# Ranking antibody Fv variants against 6-carboxy-5,6,7,8-tetrahydropterin synthase

The target is 6-carboxy-5,6,7,8-tetrahydropterin synthase from Actinomycetota.

Target sequence: MRTRVTRSVAFEAAHQLPWHPGTCRRLHGHHYRFEVTVEGPLDENGIVLDFDVLDEVVRREIVERYDHRYLNDLMDNPTAELIAGAAWKQLEAAGLQLAGLRLWETPDSSVELLP

Starting Fv, numbered sequentially along each chain: VH: QVQLVQSGAEVKKPGSSVKVSCKASGYTLIFYAIHWVRQAPGQGLEWMGIIDFIDGSTYYNQRFKGRVTITADESTSTAYMELSSLRSEDTAVYYCARKDEETNAFAYWGQGTLVTVSS VL: DIVMTQTPLSLSVTPGQPASISCRSSQSVSWSSDNNFLHWYLQKPGQSPQLLIYKASNRFSGVPDRFSGSGSGTDFTLKISRVEAEDVGVYYCMQSLEYPFTFGQGTKLEIK

Structure prediction before any mutation:
Amino acid sequence: MRTRVTRSVAFEAAHQLPWHPGTCRRLHGHHYRFEVTVEGPLDENGIVLDFDVLDEVVRREIVERYDHRYLNDLMDNPTAELIAGAAWKQLEAAGLQLAGLRLWETPDSSVELLP
Amino acid sequence: QVQLVQSGAEVKKPGSSVKVSCKASGYTLIFYAIHWVRQAPGQGLEWMGIIDFIDGSTYYNQRFKGRVTITADESTSTAYMELSSLRSEDTAVYYCARKDEETNAFAYWGQGTLVTVSS
Amino acid sequence: DIVMTQTPLSLSVTPGQPASISCRSSQSVSWSSDNNFLHWYLQKPGQSPQLLIYKASNRFSGVPDRFSGSGSGTDFTLKISRVEAEDVGVYYCMQSLEYPFTFGQGTKLEIK
Repeated sequence: MRTRVTRSVAFEAAHQLPWHPGTCRRLHGHHYRFEVTVEGPLDENGIVLDFDVLDEVVRREIVERYDHRYLNDLMDNPTAELIAGAAWKQLEAAGLQLAGLRLWETPDSSVELLP
Repeated sequence: QVQLVQSGAEVKKPGSSVKVSCKASGYTLIFYAIHWVRQAPGQGLEWMGIIDFIDGSTYYNQRFKGRVTITADESTSTAYMELSSLRSEDTAVYYCARKDEETNAFAYWGQGTLVTVSS
Repeated sequence: DIVMTQTPLSLSVTPGQPASISCRSSQSVSWSSDNNFLHWYLQKPGQSPQLLIYKASNRFSGVPDRFSGSGSGTDFTLKISRVEAEDVGVYYCMQSLEYPFTFGQGTKLEIK
């Protein structure tokens, strides 16, 4: 049996896709929703990772960097896929044992990254 | 301290290829793509394309479509630009460049690599 | 592609005198007066380009305050209030709104 814990956070950001032939080339914004899943053995208290600790790491590494930002000032091509990829690398560097990561660009559209 | 260090000058014959390297250091690699810009002798600057280190995705200036290939090796923090079917007008200094956070502008440039194409 | 047009292409300036360089784009490179995707670079003889002004009017770190930028939309200006010998080189504007990024032809500044 493998045990996973998931925390969801959200942020608001604007971006443009400078290569795009259509309207996405223009400045526009999204409400991004971000699910982070970690996996690990249960500790002596029966948990994988405290949700408050997970929340603190994810907010520090992701939300504080991207929230209320123009993402093209932070990365060259801020597609949902590349935002999620950058976030994966940030969270790994912060010490999380990631089992999955999902970024919702709209209520209906998401990108999922797996190990 | 962000650094972009490029490979040395090259002399090539028409019809051959050249591959220029750009080793990046001093920053978190995946947040900043590498752009390539060239400058023919006595001429202005011309943007060639971009590579993102996250997944190796690229975009090329259409002027070079079919002749330019930009690649990256995250494990060595190095980007490469390969230009094929060389012509004498490809004689230029080739730069790699990176944007600075917040400015949206090229604050960091490699030292440039002179590629000379002569028969 | 967005065409960037610089004028003049060459300047010869007495030290201590002002200089002004114009950059015009074939379409707007701005979302607003505060969101201008227009930048200025100086390339000194034998060197790589260096960033002077970003987003039309902001001096990059270490750039002297005699350099200033202004404009929005399609018309941009770089000004040097008092030209010094170290300002010799070629000045380029660049748009970063959309690919391909494009540069002006350059303006060569010389001391007379």

All structures and mutation effects described here come from computation, and none has been measured in the lab.

## Step 1: Heavy-chain K99R

Heavy-chain K99, in CDR-H3, forms a salt bridge with D76 on a target loop. Versus the starting design, the K99R variant is predicted to be about an equally good binder.

Arginine keeps the bridge, rests against target D76 and adds hydrogen bonds to the backbone of target N72 and M75. The positive charge common to both residues probably does most of the work. The starting sequence remains the working design.

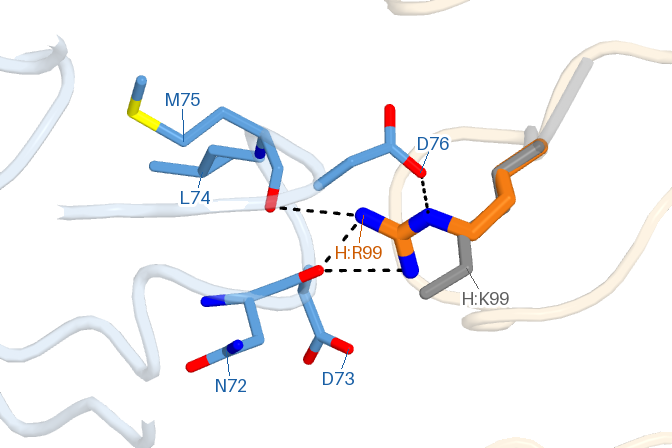
Heavy-chain K99R, with the old side chain in gray, the new one in orange and target N72 through D76 in blue. Each close-up shows one of several predicted models, with close polar atoms joined by dashes; the text follows the consensus of the predictions, so the two can differ.

## Step 2: Light-chain L97Y

Light-chain L97, in CDR-L3, hydrogen bonds to target Q16 through its backbone. Once L97Y is introduced, modelled binding becomes neither noticeably tighter nor weaker.

Tyrosine makes the same bond and adds nothing else. A backbone contact can survive a change of side chain, which likely explains the tie. Leucine stays.

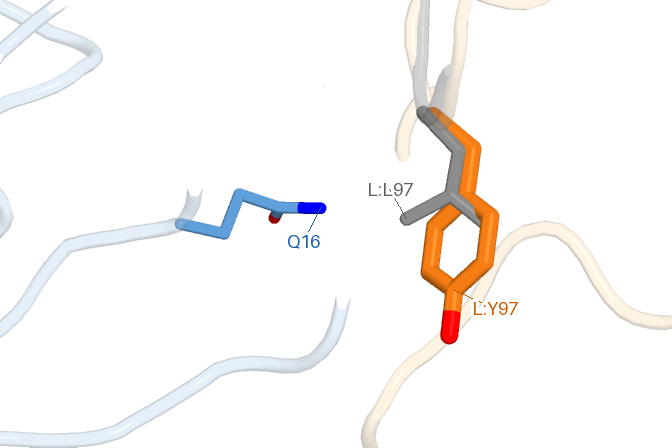
Light-chain L97Y beside target Q16.

## Step 3: Heavy-chain K99T

This mutation puts a short, neutral threonine in place of the lysine that pairs with target D76. With heavy-chain K99T, the predicted hold on the target loosens sharply.

The variant cannot be placed reliably on the target, so its contacts are unknown. Threonine has neither the charge nor the reach of lysine, making loss of the salt bridge the likely cause. Lysine is kept.

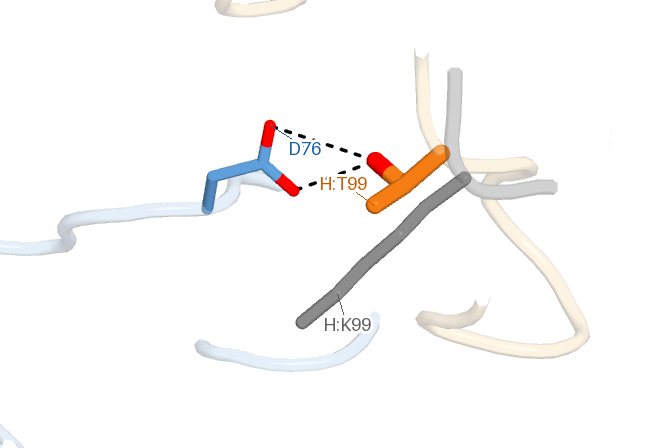
Heavy-chain K99T with target D76.

## Step 4: Heavy-chain E102S + light-chain L97K

Heavy-chain E102, in CDR-H3, forms a salt bridge with target R69 and a backbone-to-backbone hydrogen bond with target D73, whose like charge lies close by. Light-chain L97 has its backbone bond to target Q16. As for E102S + L97K, this variant is expected to bind more loosely than the working design.

No dependable binding geometry emerges. Losing the bridge to target R69 could be responsible, as could the new lysine, and the pair does not separate them. Neither mutation is carried forward.

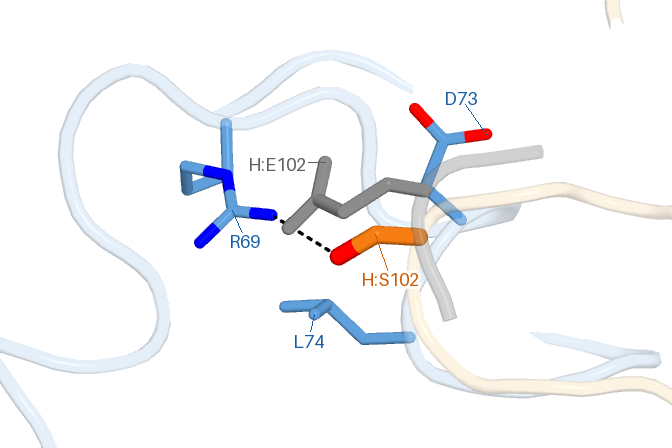
Heavy-chain E102S with target R69, D73 and L74.

## Step 5: Heavy-chain E102T

Here only the glutamate contacting target R69 and D73 changes, becoming threonine. Applied to the working design, heavy-chain E102T is predicted to disfavor binding.

The placement is again uncertain. A neutral residue should ease repulsion from target D73, but apparently that does not repay the lost salt bridge. This suggests that the similar serine contributed to the drop in step 4. Glutamate stays.

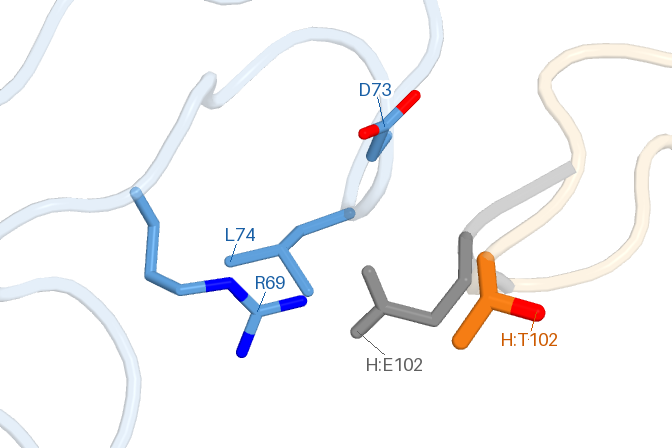
Heavy-chain E102T with target R69, D73 and L74.

## Step 6: Heavy-chain D55F

Heavy-chain D55, in CDR-H2, lies against L82 on a target helix. Versus the working design, the D55F variant is predicted to be the stronger binder.

Phenylalanine covers target E81, L82 and G85 and reaches L113 on a strand. The likely reason is that a nonpolar ring suits two leucines and the open surface over a glycine, whereas a carboxylate is costly to bury there. Removing a negative charge near target E81 may also help. D55F joins the working design.

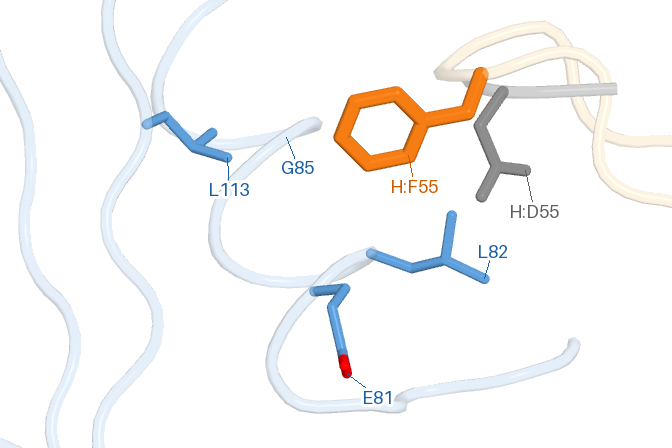
Heavy-chain D55F among target E81, L82, G85 and L113.

## Step 7: Heavy-chain F55N + light-chain L97S

These mutations replace the ring covering target E81, L82, G85 and L113, and the leucine whose backbone bonds to target Q16. Once F55N + L97S is introduced, the Fv becomes a weaker binder in the prediction.

Heavy-chain N55 only grazes target L82, and light-chain S97 only brushes target Q16 and P18. Loss of the nonpolar patch would fit step 6, since asparagine is small and polar like aspartate, but the serine may share the blame. Both mutations are dropped.

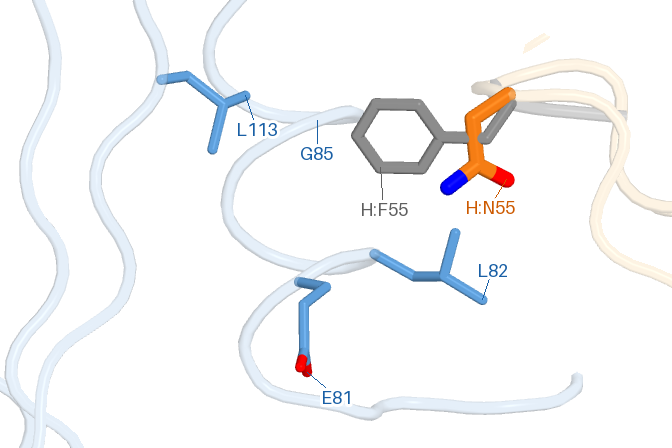
Heavy-chain F55N among target E81, L82, G85 and L113.

## Step 8: Light-chain F37Y + Y99W

Light-chain F37, in CDR-L1, leans on target Y70. Light-chain Y99, in CDR-L3, sits against target P18 and W19 and shares a backbone hydrogen bond with that proline. With F37Y + Y99W, the computed hold on the target tightens.

Light-chain Y37 still meets target Y70, while light-chain W99 keeps the old contacts and extends to target N77. Elsewhere, heavy-chain N104 gains a hydrogen bond to target D73. The larger indole may fill the space between target loops better, though neither mutation can be credited alone. Both are carried forward.

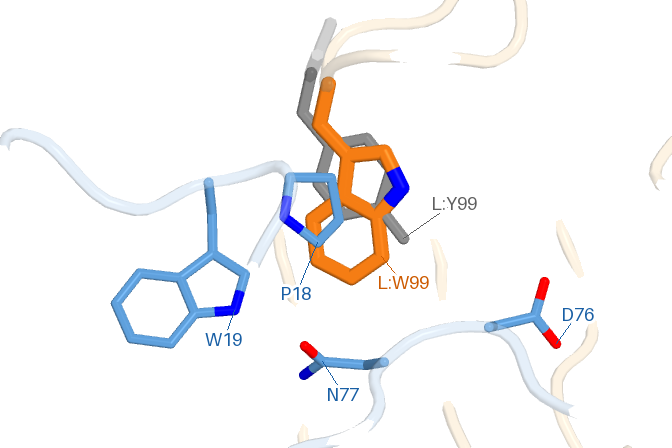
Light-chain Y99W with target P18, W19, D76 and N77.

## Step 9: Heavy-chain D52I

Heavy-chain D52, in CDR-H2, touches target L82. As for D52I, the variant is expected to bind much like the working design.

Isoleucine touches target N77 as well as L82. The contacts do not explain why replacing this aspartate with a nonpolar residue brings no benefit when the change in step 6 does. Aspartate stays.

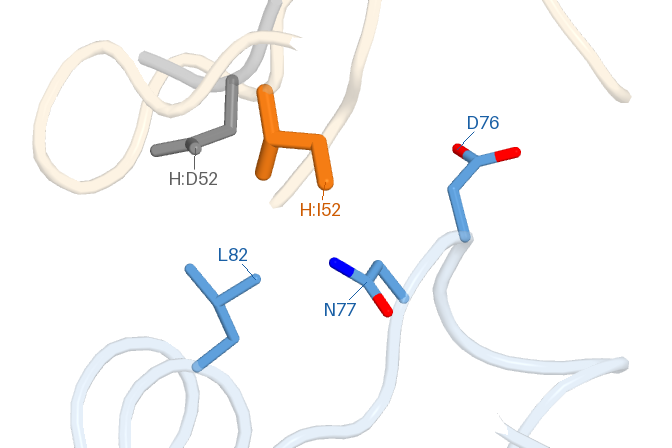
Heavy-chain D52I near target D76, N77 and L82.

## Step 10: Heavy-chain I30E

In the working design, heavy-chain I30 of CDR-H1 makes only glancing contact with the helical target residues A86 and Q90. Applied here, I30E is predicted to be roughly neutral for binding.

Glutamate lies against target K89 without forming a salt bridge. This position is probably peripheral, where water would screen the attraction between the charges. The mutation is not kept.

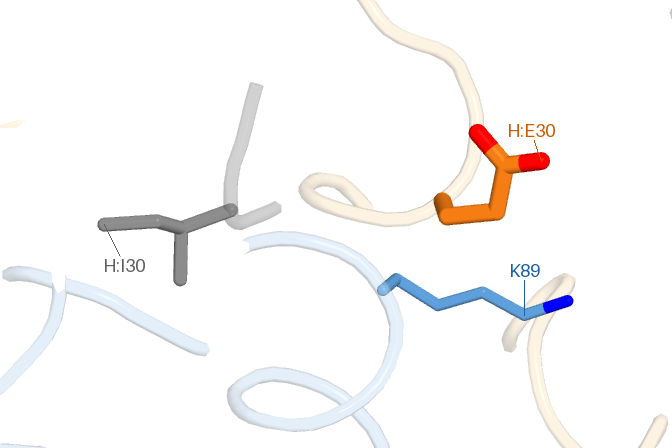
Heavy-chain I30E near target K89, with the old binder superimposed on the new pose.

## Step 11: Heavy-chain I50K

Heavy-chain I50, in CDR-H2, rests against target D76. Versus the working design, the I50K variant is predicted to be a far weaker binder.

Despite its complementary charge, lysine hardly engages target D76 or N77, and heavy-chain D52 now sits near the like charge of target D76. Light-chain W31 loses contact with target Q16 and R26, and light-chain L97 loses its backbone bond, although heavy-chain F31 gains contact with target A86. A long, charged side chain probably fits this spot poorly and shifts the whole Fv. Isoleucine stays.

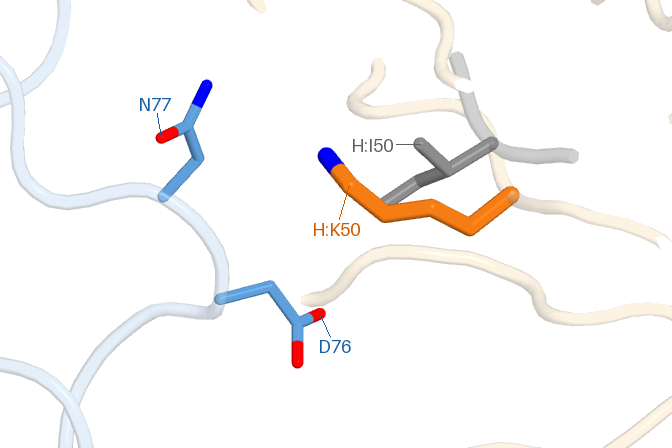
Heavy-chain I50K beside target D76 and N77.

## Step 12: Heavy-chain S57N

Heavy-chain S57, in CDR-H2, just skims target L82. Once S57N is introduced, predicted binding is essentially the same.

Asparagine makes a similarly faint contact with target N77. Neither side chain seems engaged enough to matter, and the working design keeps serine.

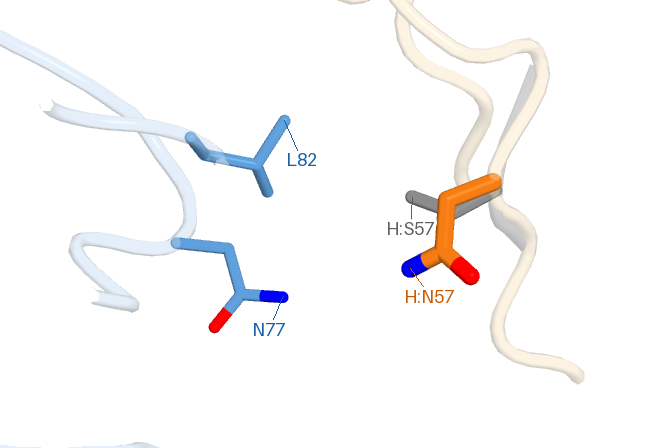
Heavy-chain S57N near target N77 and L82.

## Step 13: Heavy-chain H35K

Heavy-chain H35, in CDR-H1, hydrogen bonds to target D76. With H35K, the modelled hold on the target is about unchanged.

Lysine forms a salt bridge to that aspartate. Heavy-chain K99 also gains hydrogen bonds to the backbone of target N72 and M75, and heavy-chain F31 meets target A86. The cost of burying a second positive charge here may cancel these gains. Histidine is retained.

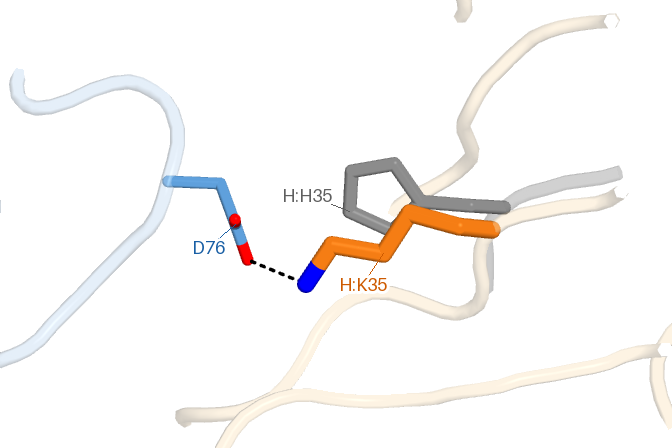
Heavy-chain H35K beside target D76.

## Step 14: Heavy-chain I30L

The isoleucine that brushes target A86 and Q90 now becomes its isomer, leucine. In the case of heavy-chain I30L, the Fv is expected to bind about as well as the working design.

Leucine makes no lasting contact with the target. Together with step 10, this suggests that the position contributes little. Isoleucine stays.

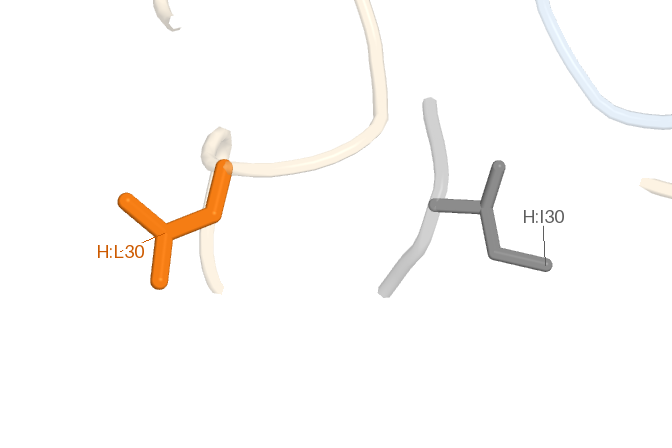
Heavy-chain I30L, with the old binder superimposed on the new pose and no target residue near enough to draw.

## Step 15: Light-chain Y37L

Light-chain Y37, introduced in step 8, lies against Y70 on a target loop. Applied to the working design, Y37L is predicted to favor binding.

Leucine keeps that contact, and heavy-chain F31 gains one with target A86. The contact with target Y70 evidently needs no aromatic partner. A smaller nonpolar side chain may let the Fv settle better, though the local contacts do not show why. Y37L is carried forward.

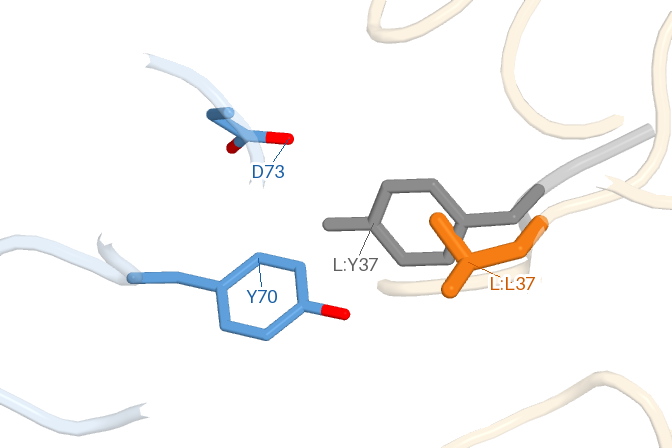
Light-chain Y37L with target Y70 and D73.

## Step 16: Heavy-chain K99R

The mutation from step 1 returns in the updated working design, where heavy-chain K99 still pairs with target D76. Versus that design, the K99R variant is predicted to bind about equally well.

Arginine again keeps the salt bridge and bonds to the backbone of target N72 and M75, while heavy-chain F31 loses contact with target A86. Two ties suggest that either long, positive side chain will serve. Lysine stays.

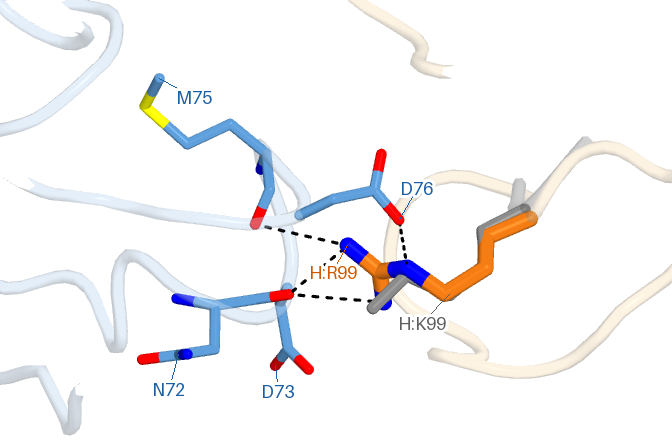
Heavy-chain K99R with target N72, D73, M75 and D76.

## Step 17: Heavy-chain K99E

This mutation reverses the charge of the lysine bridging to target D76. Once heavy-chain K99E is introduced, the Fv is predicted to become a much weaker binder.

The modelled complex is too uncertain to assign contacts. Glutamate would remove the salt bridge and face target D76 with a like charge, a reading consistent with the threonine and arginine results. Lysine is kept.

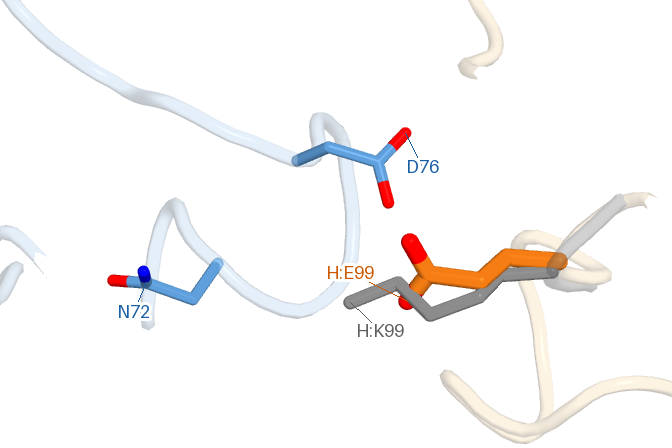
Heavy-chain K99E near target N72 and D76, with the variant superimposed on the earlier design's pose.

## The best design

The top-ranked design carries heavy-chain D55F and light-chain F37L + Y99W relative to the start. It is predicted to bind far better than the starting Fv, and its interface is modelled with confidence.

Final sequence: VH: QVQLVQSGAEVKKPGSSVKVSCKASGYTLIFYAIHWVRQAPGQGLEWMGIIDFIFGSTYYNQRFKGRVTITADESTSTAYMELSSLRSEDTAVYYCARKDEETNAFAYWGQGTLVTVSS VL: DIVMTQTPLSLSVTPGQPASISCRSSQSVSWSSDNNLLHWYLQKPGQSPQLLIYKASNRFSGVPDRFSGSGSGTDFTLKISRVEAEDVGVYYCMQSLEWPFTFGQGTKLEIK

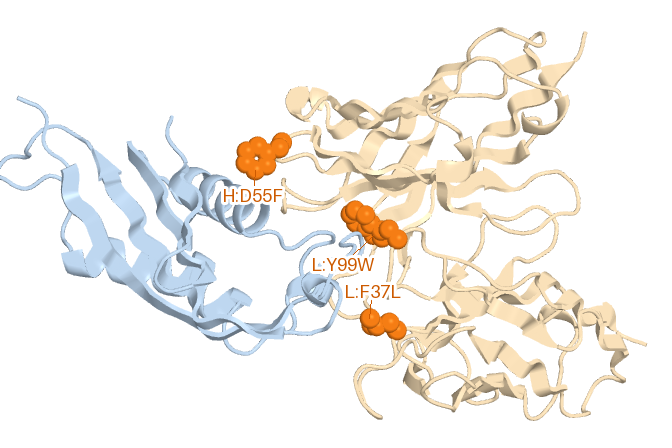
The whole final complex, with the target in pale blue, the binder in pale orange and the side chains that differ from the start as orange spheres.

## What this target wants from a binder

The predictions favor an interface built around target D76. It wants a long, positive side chain at heavy-chain 99, either lysine or arginine, with nonpolar isoleucine alongside at heavy-chain 50. A hydrogen bond donor at heavy-chain 35 completes the site, and histidine and lysine rank alike there.

On the helix around target L82, the predictions favor a large nonpolar group such as phenylalanine at heavy-chain 55, next to heavy-chain I54. Against target Y70, they prefer leucine to tyrosine at light-chain 37. Tryptophan at light-chain 99 covers target P18, W19 and N77, although its benefit is seen only as part of a pair.

The final model also pairs heavy-chain E74 and E101 with target K89 and R65, and light-chain K55 and E98 with target D73 and R25, respectively. These salt bridges are not probed by mutation. Heavy-chain 30, 52 and 57 tolerate the substitutions tried, and light-chain 97 accepts tyrosine.

Above all, the predictions argue against threonine or glutamate at heavy-chain 99 and lysine at heavy-chain 50. They also disfavor small polar residues at heavy-chain 55. Replacing heavy-chain E102 with a small neutral residue looks costly in the starting design, though that glutamate is not among the final contacts. Extra contacts alone do not reliably improve predicted binding, so the better guide is whether a side chain's size and charge suit the surface it faces.